# Nanobody variants against an HD domain-containing protein

Target, an HD domain-containing protein from Bacillaceae: MKAGYEDDIIAAGILHDCVEDTELTIDQLKNVFGLKIASIVEGCSEPDKSLPWETRKEHSIEFLKGASEDIRAVACADKLHNIKSIIADFNQEGDKVWQRFNRGKVQQEWYYRSIAESLGHISRFPLVDDLKEEINRLFY

Starting nanobody (VHH): QVQLVESGGGLVQPGRSLRLSCAASGYTISDYIMAWYRQAPGKQRELVASILTSGSTYYADSVKGRFTISRDNGKNTVYLQMNSLKPEDTAVYYCNVITDGYWGQGTQVTVSS

The predicted pose of the binder on its target:
Amino acid sequence: MKAGYEDDIIAAGILHDCVEDTELTIDQLKNVFGLKIASIVEGCSEPDKSLPWETRKEHSIEFLKGASEDIRAVACADKLHNIKSIIADFNQEGDKVWQRFNRGKVQQEWYYRSIAESLGHISRFPLVDDLKEEINRLFY
Amino acid sequence: QVQLVESGGGLVQPGRSLRLSCAASGYTISDYIMAWYRQAPGKQRELVASILTSGSTYYADSVKGRFTISRDNGKNTVYLQMNSLKPEDTAVYYCNVITDGYWGQGTQVTVSS
């Protein structure tokens, strides 16, 4: 595990959540953290949350298919974290977990399977395999 | 009222091809993510392929390289070209629009010697 590389990936994951949950902008990230971290966060972020869910997910699926290794690694880690959280909740409450989402189980399965294919399109790295295993545990 | 009508299934020998069609009425398919699912007896429904509004496609690992999803917007129809069919492809195949959850009636595909 490369300490400098891992630190930038961890920082990008944390800042990605901050941008989604606050009014923090990509330009503010550039000014504070530099171009590399801001570029990774921008690549993982959805540009317009007012758009329909399907449109936003299609954008992510298309973009990640050709994204840099750093962007794909951060996005994959984010999706892996999210799906493990869903699995934990599903184990406690069953199908009621799907009530928390704007779209139901069918749409979530399509999204996770599609994004996993995009993340592994250029090269299939071990974290993508981990993600695919968790997807099968939840939906299969 | 929205309807999806699957057709093109049948009994074929391993290694042969089939082309399934999904004719849609009640909406314009180019505005939706369209998908094919299949269900073998006693098994859960499996996502097989999808086509995005952009035309980009997804395939399950089990069919990648053998199946091709496509659409003809003029005929408002989605297709699944299935090549190099295997016995494990035996299932009822369903067309689906991801956004509204309506299902077609399905078409049986049986791959047997």
């Amino acid at each position: 595990m490369k300490a400098g590389y891992e630190d930038d990936i961890i920082a990008a994951g944390i800042l990605h959540d901050c941008v989604e949950d606050t009014e923090l902008t990509i330009d503010q990230l550039k000014n504070v953290f530099g171009l590399k971290i801001a570029s990774i966060v921008e690549g993982c972020s959805e540009p317009d949350k007012s758009l329909p869910w399907e449109t936003r997910k299609e954008h992510s699926i298309e973009f990640l298919k050709g994204a840099s290794e750093d962007i794909r690694a951060v996005a994959c880690a984010d999706k892996l974290h999210n799906i493990k959280s869903i699995i934990a909740d599903f184990n406690q409450e069953g199908d009621k977990v799907w009530q928390r989402f704007n779209r139901g189980k069918v749409q979530q399965e399509w999204y996770y399977r599609s994004i996993a294919e995009s993340l592994g399109h250029i090269s299939r790295f071990p974290l993508v395999d981990d993600l695919k295993e968790e997807i099968n545990r939840l939906f299969y | 009222q929205v309807q999806l009508v699957e057709s093109g299934g049948g009994l074929v020998q391993p290694g042969r091809s089939l082309r399934l069609s999904c004719a849609a009425s009640g909406y314009t398919i180019s505005d939706y993510i369209m998908a094919w699912y299949r269900q073998a007896p006693g098994k859960q429904r499996e996502l097989v392929a999808s086509i995005l509004t952009s035309g980009s496609t997804y395939y399950a690992d089990s069919v990648k390289g053998r199946f091709t999803i496509s659409r003809d917007n003029g005929k408002n129809t989605v297709y699944l070209q299935m090549n190099s069919l295997k016995p494990e492809d035996t299932a009822v195949y369903y067309c689906n629009v991801i956004t509204d959850g309506y299902w077609g009636q399905g078409t049986q595909v049986t791959v047997s010697s």

The site was a helical surface where target W110 lay near an acidic patch of E54, E58 and E62. Binder I33 (CDR1), L47 (framework), L52 (CDR2) and I98 (CDR3) gathered around that tryptophan, while binder Y58 rested against target R113, S114 and E117. Numbering is sequential along each chain and follows no antibody scheme.

All structures and effects came from computational prediction, with no binding measured.

## 1. T53->R + S54->V

This CDR2 pair was predicted to strengthen binding and became the baseline. Binder T53 had hydrogen-bonded to target E58. Arginine held that glutamate through both a backbone hydrogen bond and a salt bridge, and also hydrogen-bonded to target T55. Binder V54 lost serine's hydrogen bond to target E62, so the new charge pairing was the likelier source of the gain.

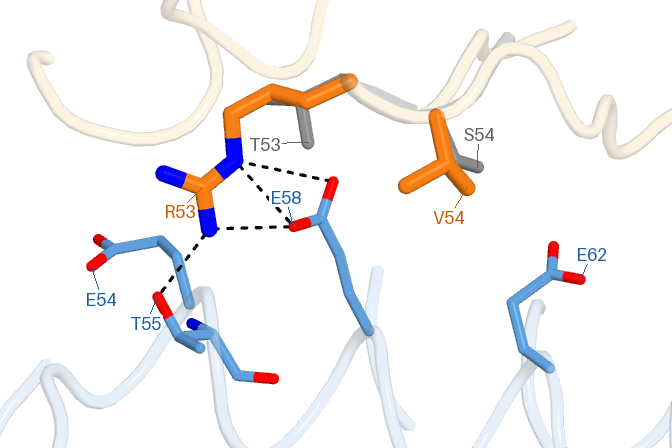
T53->R + S54->V near target E54, T55, E58 and E62, with old side chains gray, new ones orange and target residues blue. Dashes in these pictures mark polar contacts in a single prediction; the text follows the consensus of the predictions, so the two can differ.

## 2. R53->K + Y58->L

Predicted affinity was lower, and the baseline stayed. Lysine reproduced arginine's contacts. Binder L58 traded target R113 for I61, and binder L52 lost its packing against target W110, suggesting that removing the aromatic ring was the costlier change.

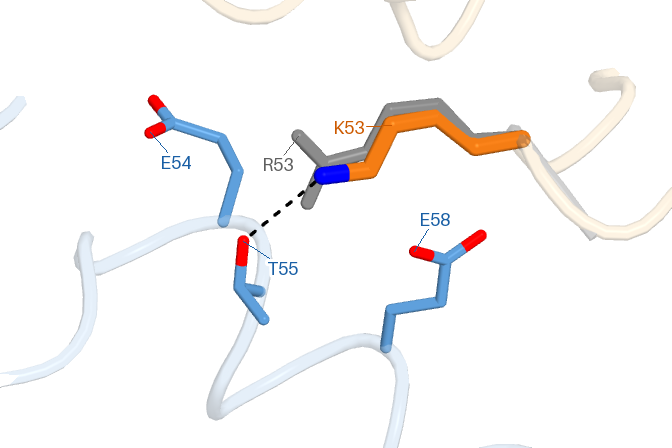
R53->K near target E54, T55 and E58.

## 3. S56->R + I98->K

The variant was computed to be strongly unfavorable and was dropped. Binder S56 had hydrogen-bonded to target E62, and binder I98 had lain against target W110. No reliable pose emerged to show new contacts, but burying lysine's charge beside the indole may have been costly.

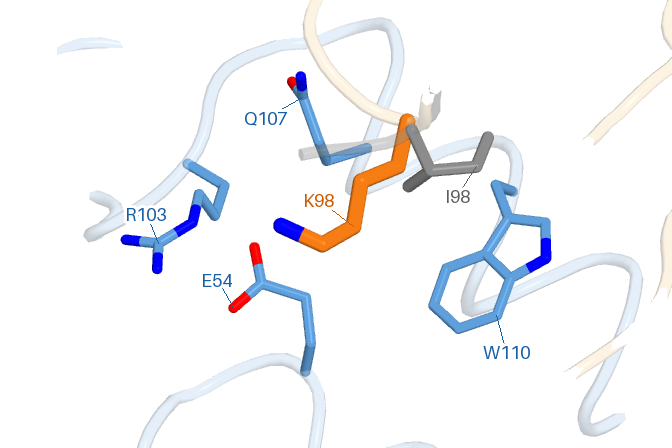
I98->K overlaid on the baseline pose, with target E54, R103, Q107 and W110.

## 4. V54->R + T99->Q

Predicted affinity was higher, and both mutations were carried forward. Binder position 54 still only grazed target E62, and binder Q99 leaned on target E54 as threonine had. The contacts did not explain the gain.

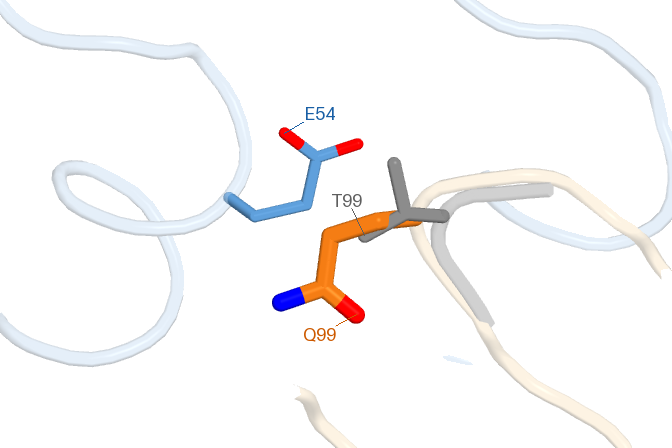
T99->Q beside target E54.

## 5. S50->F + L52->Y + Y58->H + N96->S

This set was predicted to be very harmful and was discarded. In the baseline, binder S50 and L52 both met target W110, binder Y58 covered the same helix further along, and binder N96 was peripheral. The variant could not be placed reliably; two new aromatic rings may have crowded the tryptophan.

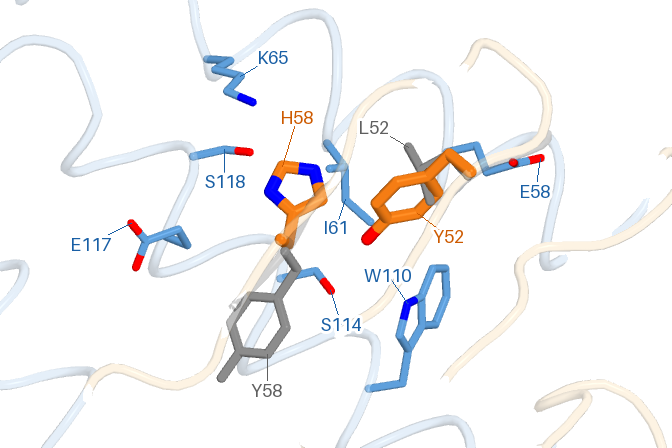
L52->Y + Y58->H overlaid on the baseline pose, with target residues including E58, I61, W110 and E117.

## 6. S50->T + R54->L

The pair was predicted to weaken binding, leaving the baseline unchanged. Binder T50 kept the hydrogen bond to target W110 and added packing, while binder L54 found no lasting partner. Binder Y58 exchanged target R113 and S114 for I61, K65 and S118, and binder L52 lost target I61. That rearrangement may have outweighed the added packing.

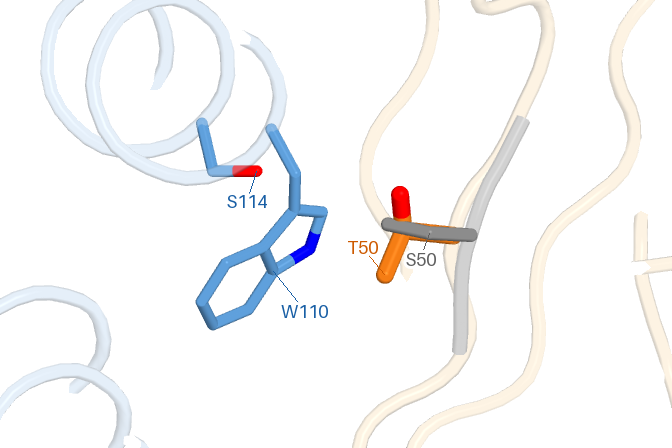
S50->T near target W110 and S114.

## 7. S50->T + L52->D + R54->L + S56->N

The combination was computed to be favorable and became the baseline. Binder S56 had been hydrogen-bonding to target K65; asparagine, whose amide both donates and accepts, bonded to target E62 and K65 and touched I61. Binder L54 settled against target E58 and E62, and binder T50 packed against target W110 in place of serine's hydrogen bond. Binder D52 retained only target E58 among leucine's partners, despite their like charges.

Only L52->D + S56->N separated this from variant 6, so that pair reversed the outcome in this background. The asparagine's bonds offered the readier explanation, but neither mutation was isolated.

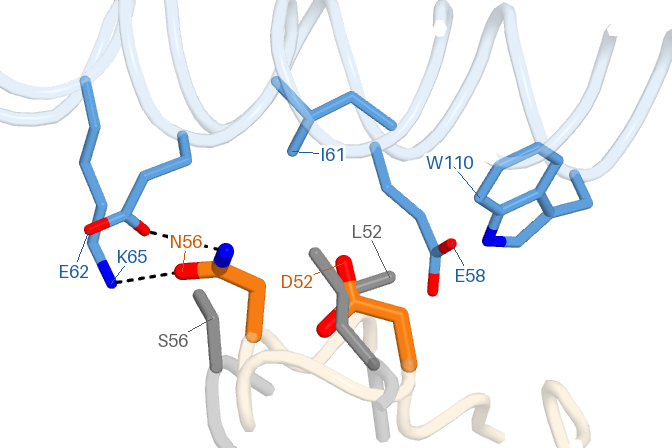
L52->D + S56->N among target E58, I61, E62, K65 and W110.

## 8. Y58->F + I98->P

Predicted affinity was far lower, and neither mutation was kept. Binder I98 had packed against target Q107 and W110, with a backbone hydrogen bond to Q107. Proline lacks a backbone NH and may have distorted this loop, while binder F58 lacked tyrosine's hydroxyl. No dependable pose was available to distinguish these effects.

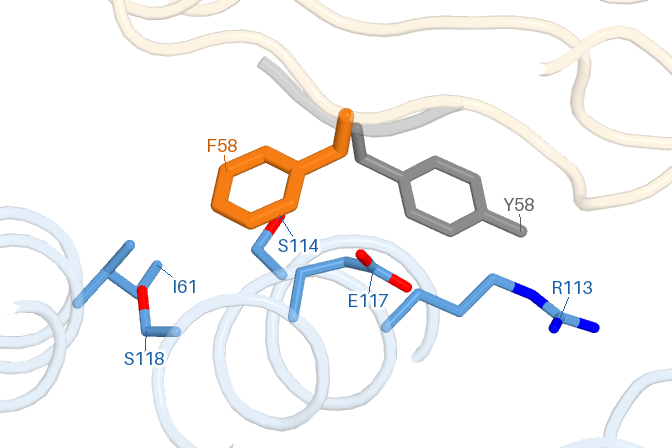
Y58->F overlaid on the baseline pose, with target I61, R113, S114, E117 and S118.

## 9. R53->T + Y58->F

These mutations were predicted to weaken binding greatly and were dropped. The pose shifted: binder T53 kept none of arginine's links to target T55 and E58, and the ring at binder position 58 left target R113 and E117 for E62 and F63. Losing the salt bridge may have freed CDR2 to slide.

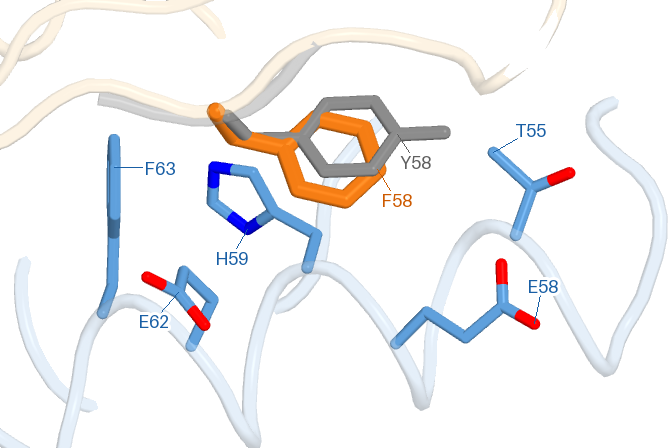
Y58->F with the old binder overlaid on the new pose, near target T55, E58, H59, E62 and F63.

## 10. R53->N + Y58->S + I98->S + G101->Y

The computed effect was strongly unfavorable, so the baseline held. Short polar residues replaced the binder side chains that had engaged target E58, R113 and W110, and the binding mode became uncertain. Stripping several anchors seemed explanation enough, though added bulk at binder position 101, near target Q107, could have contributed.

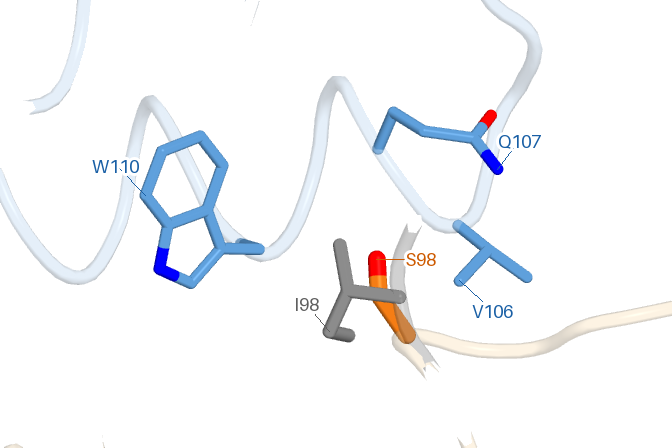
I98->S overlaid on the baseline pose, with target V106, Q107 and W110.

## 11. T50->Q + Y58->Q

Together, the glutamines were predicted to be very harmful and were not retained. Binder T50 had rested on target W110, and binder Y58 on target R113 and E117. Flexible amides may have replaced those packing surfaces poorly, though no trustworthy complex was obtained.

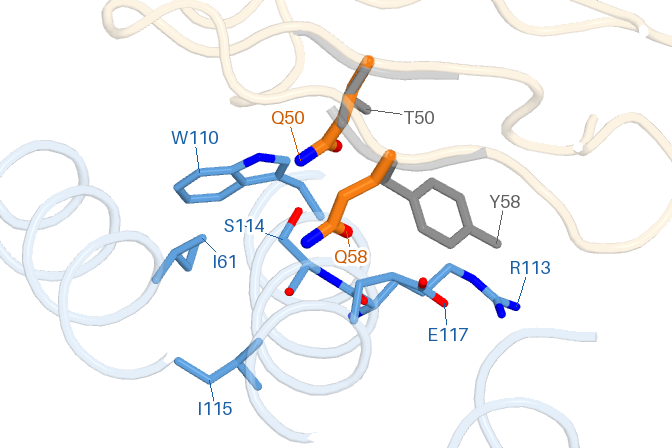
T50->Q + Y58->Q overlaid on the baseline pose, with target residues including W110, R113 and E117.

## 12. I33->N + G101->H

This variant had much lower predicted affinity and was set aside. Its placement was unresolved. Binder I33 had spanned target E54, E58 and W110, whereas binder G101 only brushed target Q107, making the lost isoleucine the likelier cause.

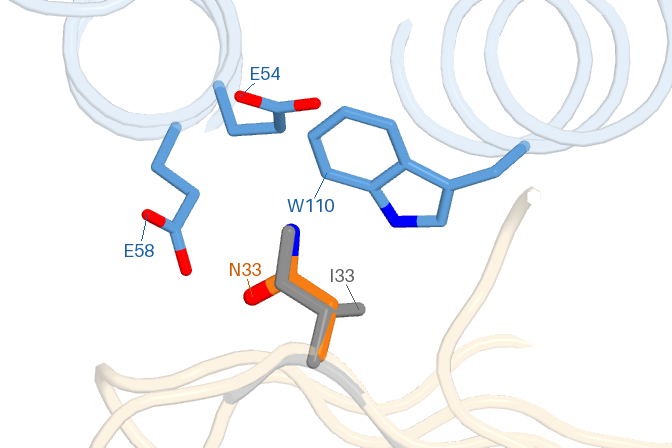
I33->N overlaid on the baseline pose, with target E54, E58 and W110.

## 13. I33->L + D52->L + Y58->N + Q99->N

Binding was predicted to weaken sharply, and the baseline remained. Restoring binder L52 removed a negative charge beside target E58, yet no credible pose resulted. Any benefit was perhaps overwhelmed by losing the binder's Y58 ring and reshaping both side chains that met target E54.

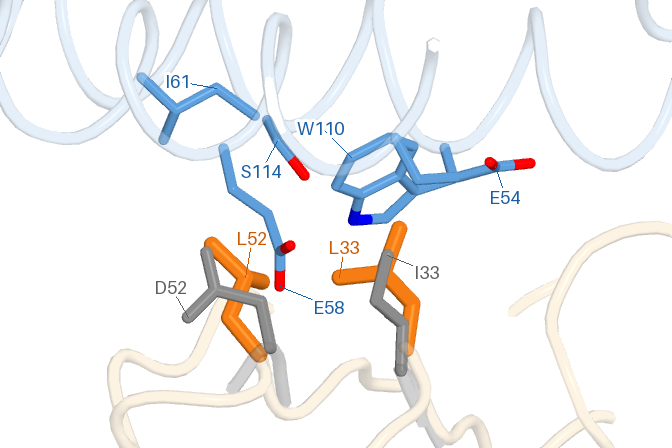
I33->L + D52->L overlaid on the baseline pose, with target E54, E58, I61, W110 and S114.

## 14. I33->K + D52->R + R53->K + Y58->K

This basic set was computed to be highly unfavorable and was rejected. Positive charge might have seemed suited to the acidic patch, but lysines replaced binder I33 and Y58, which had packed against target W110 and R113, respectively. Charge burial or repulsion was plausible, although the pose was too uncertain to tell.

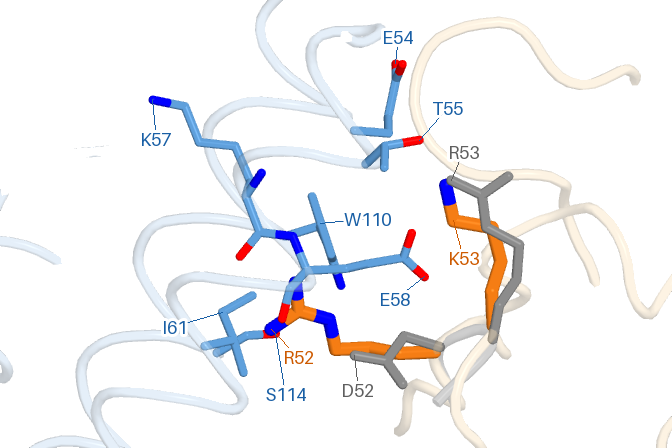
D52->R + R53->K overlaid on the baseline pose, with target residues including E54, T55, E58 and W110.

## 15. I98->P + D100->L

The CDR3 pair was predicted to be severely harmful and was not kept. Binder D100 had scarcely reached target Q107, while binder I98 had engaged both Q107 and W110. As in variant 8, the proline came with an ill-defined complex, consistent with a disturbed loop backbone.

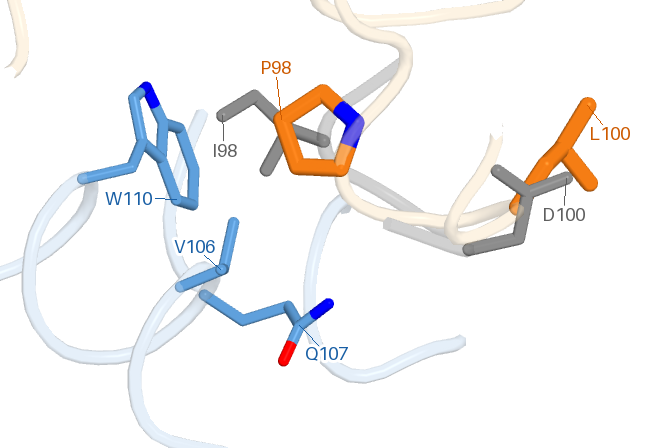
I98->P + D100->L overlaid on the baseline pose, with target V106, Q107 and W110.

## 16. D52->N + R53->H

Predicted affinity was much lower, and the baseline stood. Binder N52 replaced a like-charge pairing with a hydrogen bond to target E58. However, the shorter, mostly neutral binder H53 lost the salt bridge and both hydrogen bonds, and binder L54 and N56 lost packing. Those losses apparently outweighed the relief of repulsion.

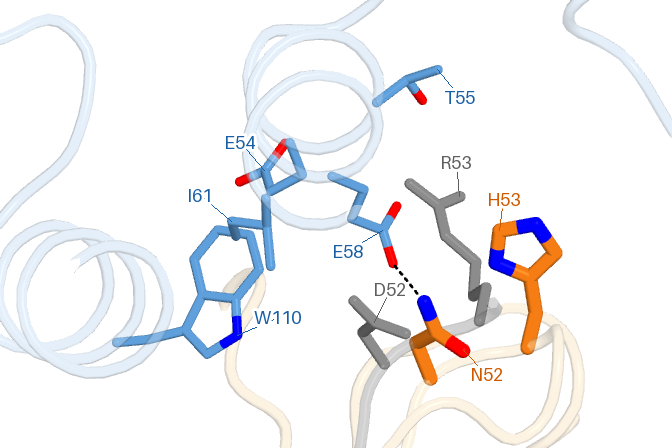
D52->N + R53->H near target E54, T55, E58, I61 and W110.

## Best design

Variant 7 was best overall, with far higher predicted affinity than the starting nanobody. Relative to the start, it carried S50->T + L52->D + T53->R + S54->L + S56->N + T99->Q.

Final sequence: QVQLVESGGGLVQPGRSLRLSCAASGYTISDYIMAWYRQAPGKQRELVATIDRLGNTYYADSVKGRFTISRDNGKNTVYLQMNSLKPEDTAVYYCNVIQDGYWGQGTQVTVSS

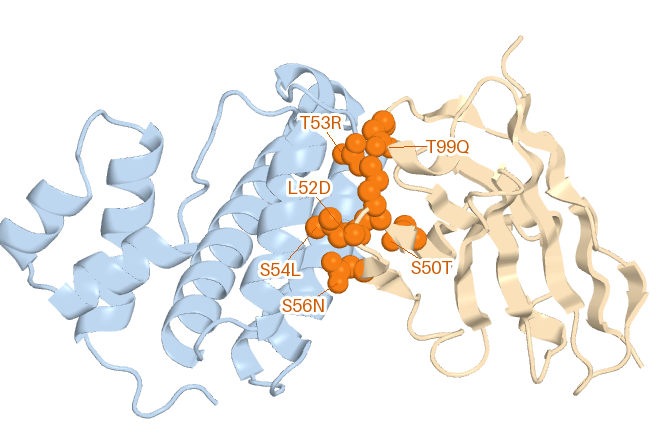
The final complex, with target pale blue, binder pale orange and side chains that differ from the start as orange spheres.

## What the target wants from a binder

Mutations always came in groups, so preferences at single positions remained inferences. At the acidic patch, the predictions favored precisely placed polar groups: binder R53 reaching target E58 and T55, and binder N56 bridging target E62 and K65. Binder L54 and Q99 packed alongside. Binder D52 was accommodated without evidence that its charge helped.

Around target W110, the predictions favored hydrophobic isoleucines at binder positions 33 and 98 and a small residue at 50. They also favored binder Y58 against target R113 and E117, as every variant replacing it fared worse.

They disfavored combinations that put charged or small polar residues at binder positions 33, 58 or 98, proline at 98, bulk at 50, or a substitute for R53.